Side-chain replacements in a nanobody against a rubrerythrin-domain protein

The target was a rubrerythrin diiron-binding domain-containing protein from Bacillales, possibly only one domain of it.

Target sequence: MPLPYSALQESMRIIHDTAAGESNAEAFYRRLLELAPSEEERTIISSIRDDERRHLQILREIYLAFTGKEVQVSVPISVYNEATSYEGALKQALYTKWRMIEQAGSILAAMPTGYYQNLLAKIAVDNVAIVSKWNYLLISLLHS

Starting nanobody (VHH), numbered sequentially along the chain: EVQLVESGGGLVQAGGSLRLSCVASGITLSDYAIAWYRQPPGNERDWVATIYGEVIFYADSVKGRFTVSRDNAKNTLYLQMNSLEPEDTATYYCWDLSNQIWGQGTLVTVSS

Structure prediction before any mutation:
């Protein structure tokens, strides 16, 4: 499947758009924490949010290093729809991370070897662990 | 050991041209992302351009006036600077994004 421009340029676009969605992601996690039924679940959700904050900071660093530009928020990018139920929100979060993991292979292949590729690989591995945490939270609903 | 050495800086009148070189050792430049940065006197480093493979990004302030090129046989990156303005006065650095190595810089002074 050909890209509309170079693989590096497409990777920079994806990185930019992901990092630009930070305020939407923050609103999503705030709502999810309001809906969570227990302290254990809030603790896990908070750990995921904190990991995502760190990941978005790293993505901004990568974008700046390659393009010299800060990630701009001129119009908020909506990554998440309004959550109407806790279960629905957990599924949305899970699908979002699946999509990010599916993109990671192409992004890693487009990056030059070294420091920034290693940072992206770490994020990709972290996202696999995060998917496991989302699944744990969904399983917890089945046994509640 | 990775090293980057810039050269070609000097004093030039406004409207003039200058070509900077960045010679690499310990790496093959064409395999890595390399950037030009500049630090005006008393200011922070500003990004100028990045090259990786055939992809080049330029800062808006230099687009159309500066051109990056690479000579693979000499393992050398070039910054051709045309239509120089006093605002282009800075120490120019090359930076290997992949290995996190900076050159030591070469000073460009543009006089009016």
């Amino acid at each position: 499947m050909p890209l509309p421009y170079s693989a590096l340029q497409e990777s920079m676009r994806i990185i930019h758009d992901t990092a630009a969605g930070e305020s939407n992601a923050e609103a999503f996690y705030r709502r999810l924490l309001e809906l969570a039924p227990s302290e254990e679940e809030r603790t896990i959700i908070s750990s995921i949010r904190d990991d995502e904050r760190r990941h978005l900071q790293i993505l901004r660093e990568i974008y700046l290093a390659f393009t010299g530009k800060e990630v701009q928020v001129s119009v908020p990018i909506s990554v998440y729809n309004e959550a109407t139920s806790y279960e629905g929100a957990l599924k949305q979060a899970l699908y979002t991370k699946w999509r990010m993991i599916e993109q990671a292979g192409s992004i890693l292949a487009a990056m030059p070897t070294g420091y920034y590729q290693n940072l992206l690989a770490k994020i990709a591995v972290d996202n696999v662990a995060i998917v496991s945490k989302w699944n744990y939270l969904l399983i917890s609903l089945l046994h509640s | 050991e990775v090293q980057l050495v810039e050269s070609g800086g000097g004093l030039v009148q406004a409207g003039g041209s200058l070509r900077l070189s960045c010679v690499a050792s310990g790496i093959t430049l064409s395999d890595y992302a390399i950037a030009w940065y500049r630090q005006p006197p008393g200011n922070e480093r500003d990004w100028v351009a990045t090259i990786y493979g055939e992809v080049i990004f330029y800062a808006d302030s230099v687009k159309g006036r500066f051109t990056v090129s690479r000579d693979n046989a000499k393992n050398t990156l070039y910054l051709q600077m045309n239509s120089l303005e006093p605002e282009d006065t800075a120490t120019y650095y090359c930076w290997d994004l992949s290995n996190q190595i900076w050159g030591q810089g070469t000073l460009v002074t543009v006089s009016s």

All structures and binding outcomes described here were computed, and none was measured.

1. The first design carried Y52→P/F57→I, both in the binder's CDR2. Y52 had rested against the target's L8, M111 and P112, and F57 against its L8 and Q9. In the model, the pair rendered the binder far less sticky toward the target, and no reliable complex emerged. Removing both aromatic rings may have left the target's L8 poorly covered, and proline may have distorted the loop, but the two effects could not be separated.

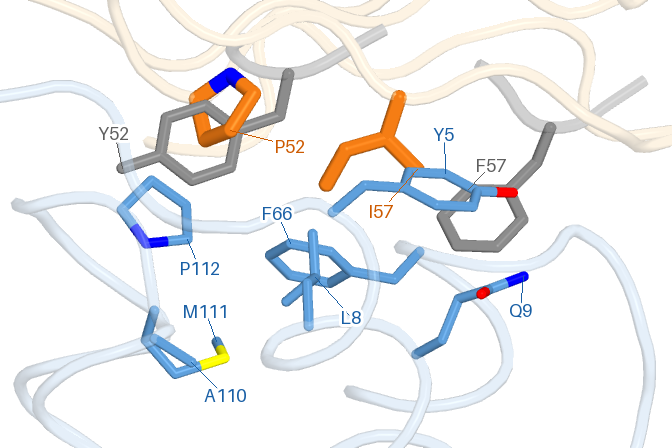
Y52→P/F57→I near the target's L8, Q9, M111 and P112, with old side chains in gray, new ones in orange and target residues in blue. Only one of the repeated predictions is pictured each time, with dashes for its possible hydrogen bonds; only those that persist from model to model count as bonds in the text.

2. F57→L/S98→T was also made on the starting nanobody. F57 had touched the target's L8 and Q9, while S98, in CDR3, had hydrogen-bonded to the backbone of the target's T113 and, through its own backbone, to that of Y115. The pair was expected to lower affinity sharply. The binder could not be placed with confidence. Leucine lacks a flat ring and threonine adds a branch close to the backbone, so either could have spoiled the fit.

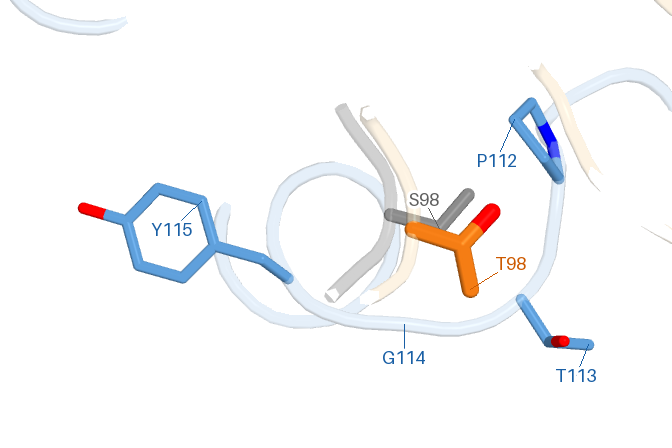
S98→T beside the target's P112, T113, G114 and Y115.

3. F57→Y added a hydroxyl to the CDR2 ring that had lain against the target's L8 and Q9. The variant's computed affinity improved over the starting design, and it became the running best. The tyrosine now leaned on the target's T67, at a helix end. A ring with a polar tip may suit this partly polar surface, although no hydrogen bond from the hydroxyl was identified.

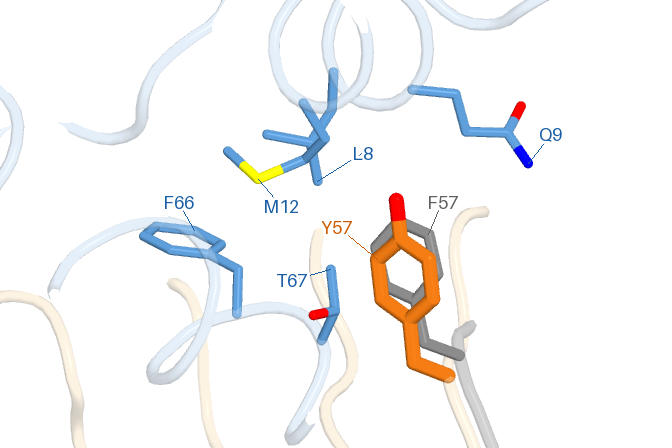
F57→Y among the target's L8, Q9, M12, F66 and T67.

4. S98→F replaced the small CDR3 residue that had hydrogen-bonded to the backbone of the target's T113 and Y115. The prediction was a much worse binder, with no trustworthy arrangement of the two proteins. A phenylalanine side chain cannot donate a hydrogen bond, and its bulk probably kept CDR3 from approaching the target's loop closely.

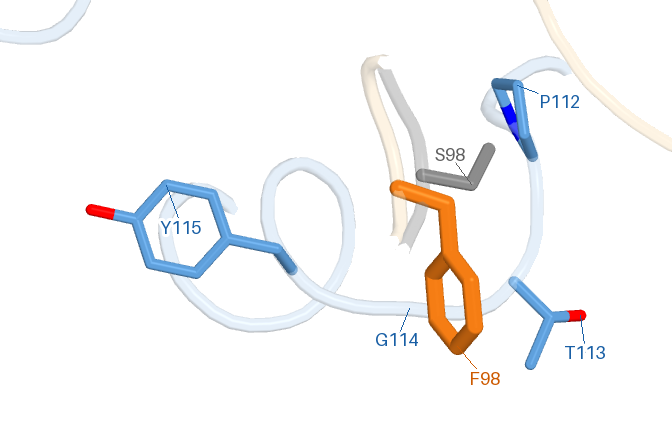
S98→F next to the target's P112, T113, G114 and Y115.

5. Y52→M put a flexible hydrophobic chain in place of the CDR2 ring that had covered the target's L8, M111 and P112. As modelled, this made the binder far less sticky than the running best. The calculation settled on no dependable complex. Hydrophobic character alone was apparently insufficient at this junction of a helix and a loop, where a broad, rigid side chain can span both.

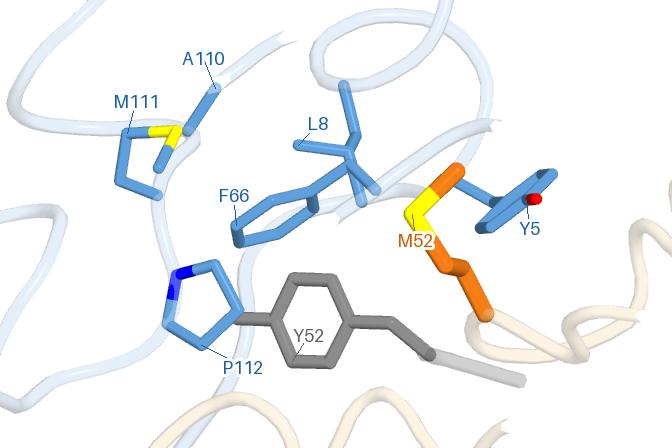
Y52→M near the target's L8, A110, M111 and P112.

6. G53→R/S98→N changed both CDR2 and CDR3. G53 had made no lasting contact with the target, whereas S98 had bonded to the backbone of the target's T113 and Y115. In silico, the pair raised affinity, and both replacements were carried forward. N98 kept those hydrogen bonds and also met the target's P112, while R53 stayed clear of the interface. The binder's Q100 gained contact with the target's Y116, and its A33 lost contact with the target's F66. A slightly longer polar side chain plausibly fitted the loop better, but neither replacement was tested alone.

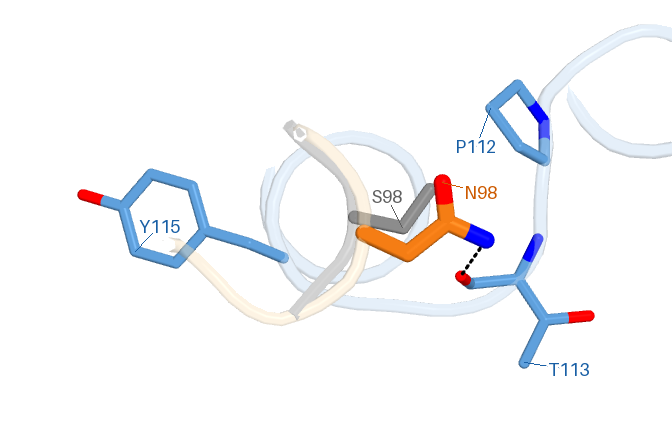
S98→N alongside the target's P112, T113 and Y115.

7. T50→V/L97→F altered two binder residues around the target's F66. T50, in CDR2, had touched that residue and hydrogen-bonded to its backbone, and L97, in CDR3, had sat against the target's A65, F66 and Y116. Predicted affinity fell far below that of the running best. F97 kept the same neighbours and V50 still touched F66, but valine, lacking a hydroxyl, lost the hydrogen bond. The backbone bond between the binder's N98 and the target's Y115 also disappeared, perhaps because the larger ring displaced CDR3. Either replacement may have contributed.

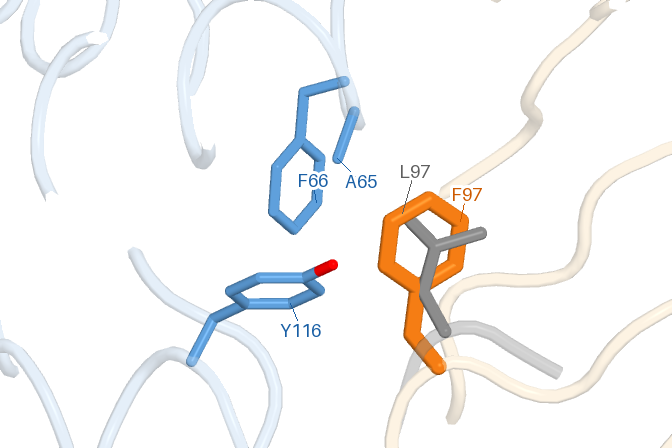
L97→F facing the target's A65, F66 and Y116.

8. Y57→F restored the original CDR2 residue, removing the hydroxyl from a ring that had leaned on the target's T67. The calculation pointed to a worse binder, so tyrosine stayed. Phenylalanine touched both Q9 and T67 of the target, so reaching T67 could not by itself explain tyrosine's advantage. With design 3, this indicated a preference for the hydroxyl in two different backgrounds, for a reason the contacts did not reveal.

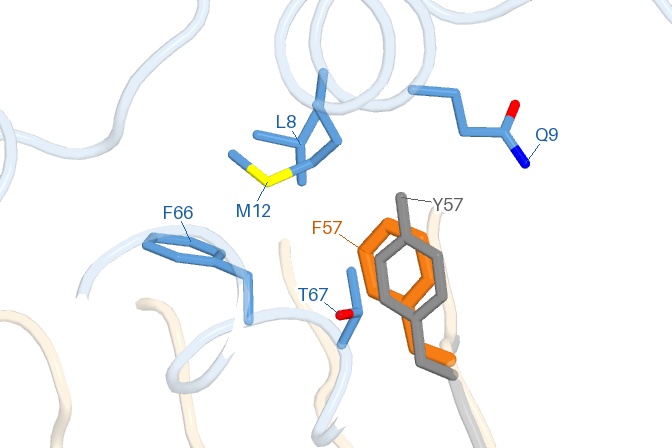
Y57→F amid the target's L8, Q9, M12, F66 and T67.

9. L97→E introduced a negative charge where the CDR3 leucine had nestled against the target's A65, F66 and Y116. In the model, this left the binder much less sticky, and no credible bound structure was obtained. A carboxylate is costly to strip of water, and this largely nonpolar patch probably offered nothing in compensation.

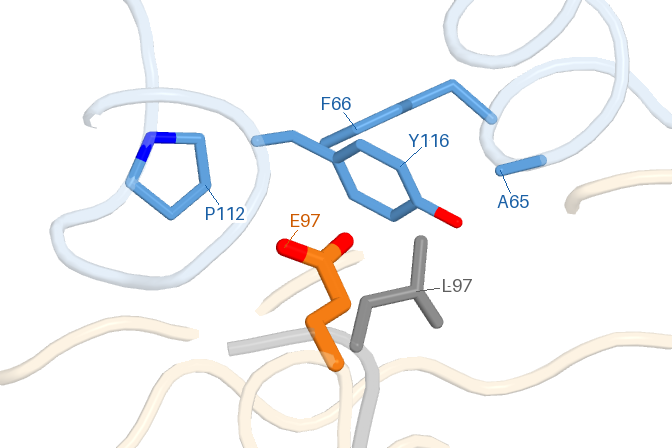
L97→E near the target's A65, F66, P112 and Y116.

10. Y32→H exchanged one ring for a smaller one in CDR1, at a position that had made no consistent contact with the target. The replacement was predicted to raise affinity, and the design became the running best. H32 did not engage the target either, but the neighbouring binder residue A33 regained its contact with the target's F66. The benefit may therefore have been indirect, arising from a small adjustment of CDR1.

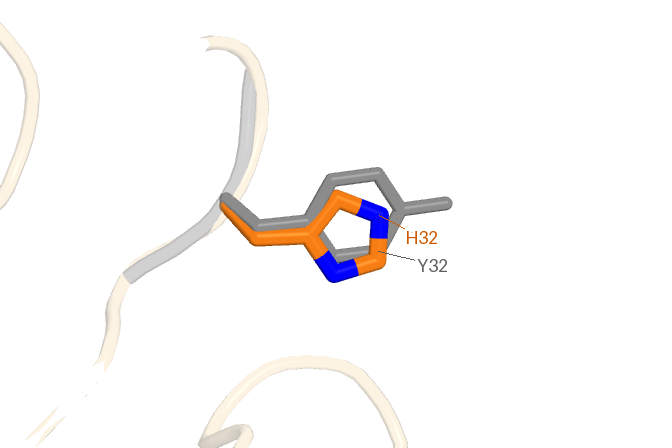
Y32→H, with no target residue near enough to be drawn.

11. E54→T removed a charge from CDR2, where the glutamate had only grazed the target's S6. The variant's computed affinity was on par with the running best, and E54 was retained. Threonine made no persistent contact, while the binder's W95 came against the target's A65. Position 54 seemed too peripheral for this exchange to matter.

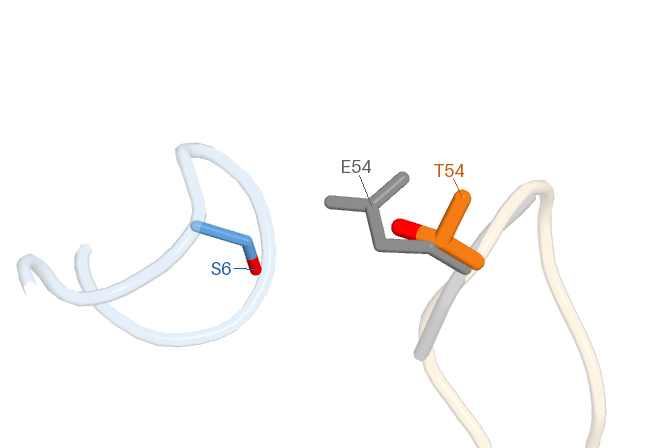
E54→T near the target's S6.

12. L97→I swapped the CDR3 leucine, which had touched the target's A65, F66 and Y116, for its isomer. The result was predicted to be a worse binder and was set aside. Isoleucine kept F66 and Y116 but no longer reached A65, which the binder's W95 touched instead. Since size and hydrophobicity were essentially unchanged, the likely cause was shape, as isoleucine branches closer to the backbone.

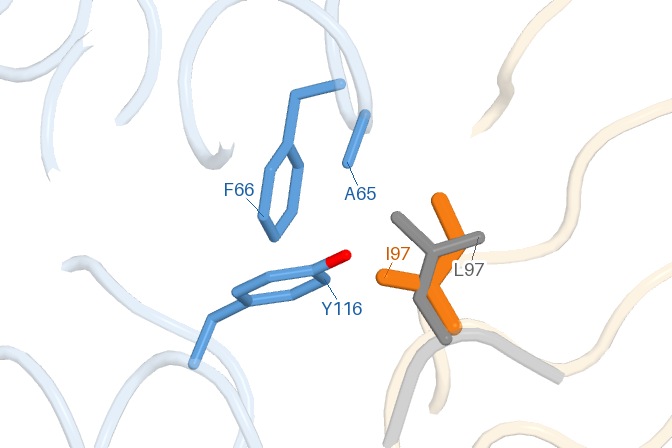
L97→I against the target's A65, F66 and Y116.

13. Y52→R placed a long, positively charged chain where the CDR2 tyrosine had lain across the target's L8, M111 and P112. By calculation, the binder became far less sticky toward the target. Its position in the complex could not be established. Arginine has a flat end, but its charge and flexibility presumably made it a poor partner for these nonpolar residues.

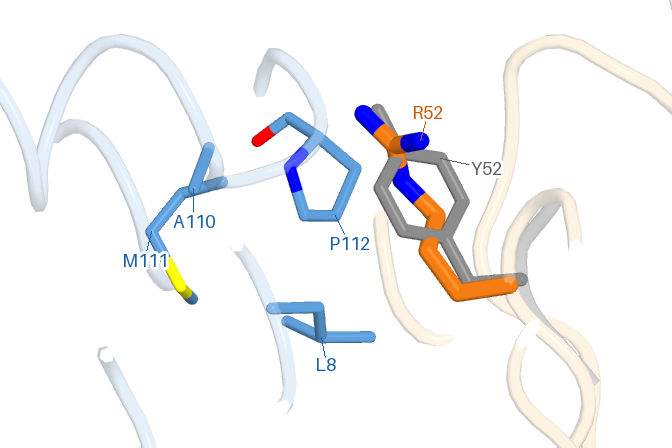
Y52→R beside the target's L8, A110, M111 and P112.

14. Q100→V shortened the CDR3 side chain that had rested on the target's Y115 and Y116. In silico, it lowered affinity greatly. Valine still touched both tyrosines, while the binder's A33 lost the target's F66 and its W95 gained the target's A65. These small changes did not account for so large a decline. Glutamine's reach and polar amide may suit the tyrosines better than a short, branched hydrocarbon does.

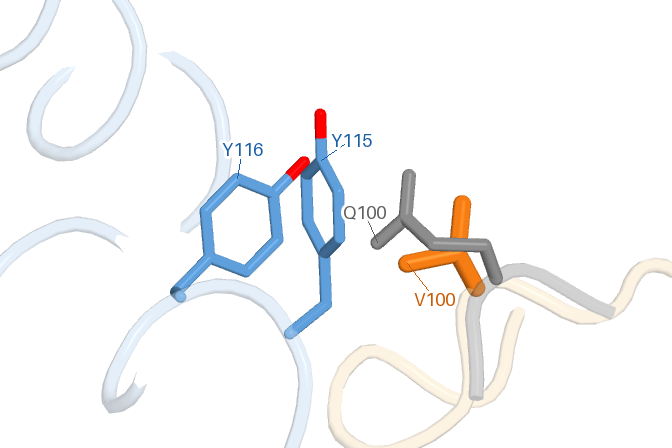
Q100→V next to the target's Y115 and Y116.

15. Y52→S kept a hydroxyl but removed the CDR2 ring that had covered the target's L8, M111 and P112. The variant's predicted affinity declined steeply relative to the running best. Serine only brushed the target's L8, F66 and P112, and no longer met M111. It was probably too small to fill the space, and a hydroxyl alone was evidently no substitute for tyrosine.

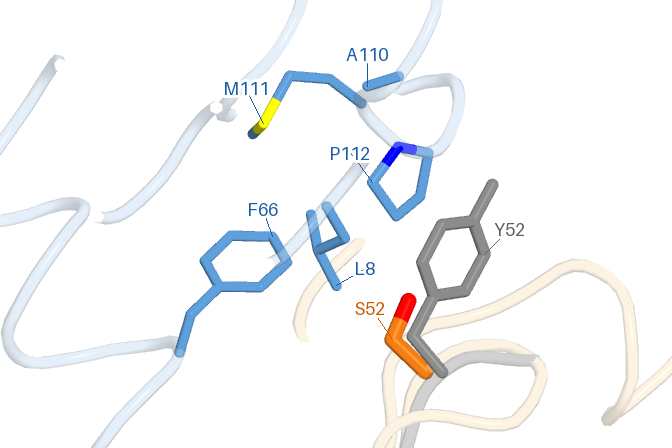
Y52→S among the target's L8, F66, A110, M111 and P112.

16. L97→W put the largest side chain at the CDR3 position that had touched the target's A65, F66 and Y116. The computed outcome was a much worse binder. Tryptophan kept those contacts and extended to the target's M111 and P112. Meanwhile the binder's Y52 lost the target's M111, its Y57 lost the target's T67, and both came against F66. The indole appeared to crowd a space shared with CDR2, so its wider reach came at the expense of neighbouring contacts.

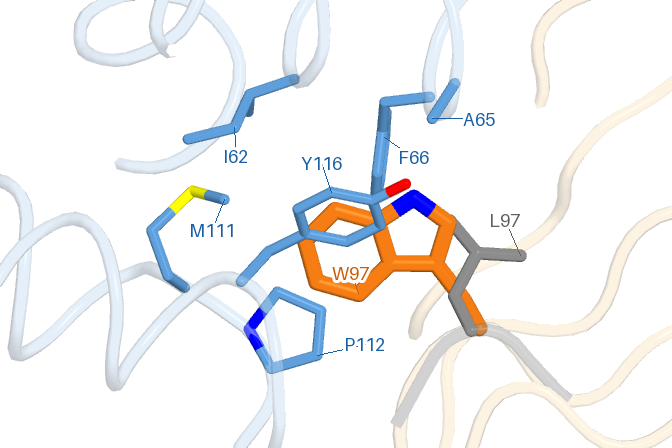
L97→W surrounded by the target's I62, A65, F66, M111, P112 and Y116.

17. Y57→N/Q100→Y changed both flanks of the interface. Y57, in CDR2, had leaned on the target's T67, and Q100, in CDR3, on its Y115 and Y116. In the model, the pair made the binder far less sticky, and the binder shifted on the target. Y100 still touched both tyrosines, and N57 hydrogen-bonded to the target's Y5. The binder's V55 also met Y5 and its W95 met the target's A65, but its A33 and T50 lost the target's F66, including the backbone hydrogen bond. The new peripheral contacts apparently did not repay that central loss, which could not be assigned to either replacement.

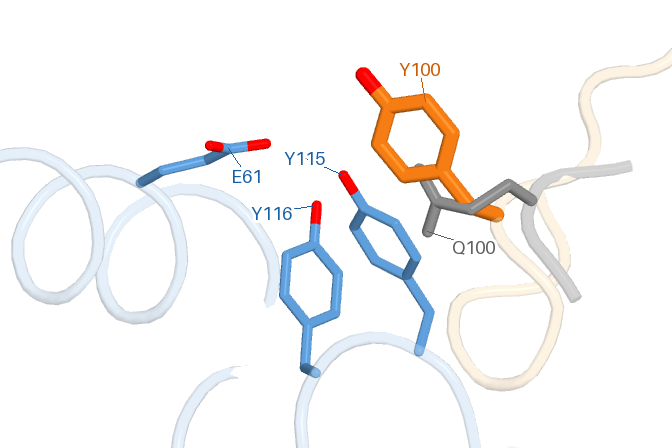
Q100→Y near the target's E61, Y115 and Y116.

18. Y52→F/N98→R removed the hydroxyl from the CDR2 ring that had covered the target's L8, M111 and P112. It also enlarged the CDR3 residue that had touched the target's P112 and T113 and bonded to the backbone of T113 and Y115. The pair was expected to lower affinity severely, and no convincing complex was found. Arginine may have been too long for the loop, or the tyrosine hydroxyl may have mattered. The design could not distinguish these explanations.

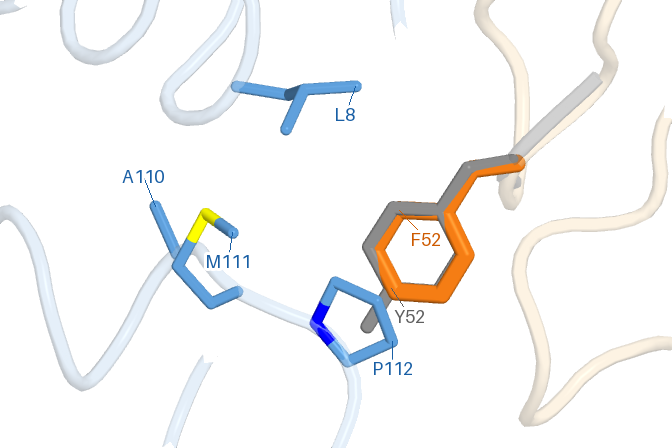
Y52→F, laid onto the earlier design's pose, near the target's L8, A110, M111 and P112.

The best design overall was design 10, which carried Y32→H/G53→R/F57→Y/S98→N. It was predicted to bind far better than the starting nanobody, and its interface was modelled with confidence.

Final sequence: EVQLVESGGGLVQAGGSLRLSCVASGITLSDHAIAWYRQPPGNERDWVATIYREVIYYADSVKGRFTVSRDNAKNTLYLQMNSLEPEDTATYYCWDLNNQIWGQGTLVTVSS

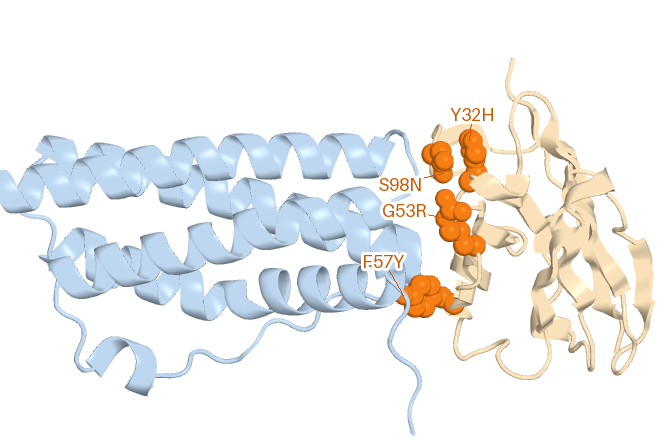
The whole final complex, with the target in pale blue, the binder in pale orange and the side chains that differ from the start as orange spheres.

The predictions favored a binder that closely fitted the nonpolar surface around the target's F66 while hydrogen-bonding to nearby backbone. Binder position 97 was best served by leucine against the target's A65, F66 and Y116, since a charge, an earlier branch and a large ring each lowered predicted affinity. Position 52 favored tyrosine across the target's L8, M111 and P112 over flexible, charged or small residues, although phenylalanine was never tested alone. Position 98 suited a compact polar residue bonded to the target's T113 and Y115, with asparagine in the best design and bulk disfavored.

On the flanks, the models preferred tyrosine to phenylalanine at binder position 57, beside the target's T67, and glutamine to valine at position 100, against its Y115 and Y116. The binder's T50 and its hydrogen bond to the target's F66 appeared worth preserving, though the evidence came only from paired replacements. The binder's A33, W47 and V55 completed the interface and were never varied. Away from the main contacts, histidine was favored at position 32, and position 54 tolerated threonine. Above all, the predictions argued against burying charge, removing the ring at position 52, or enlarging a central side chain merely to touch more of the target.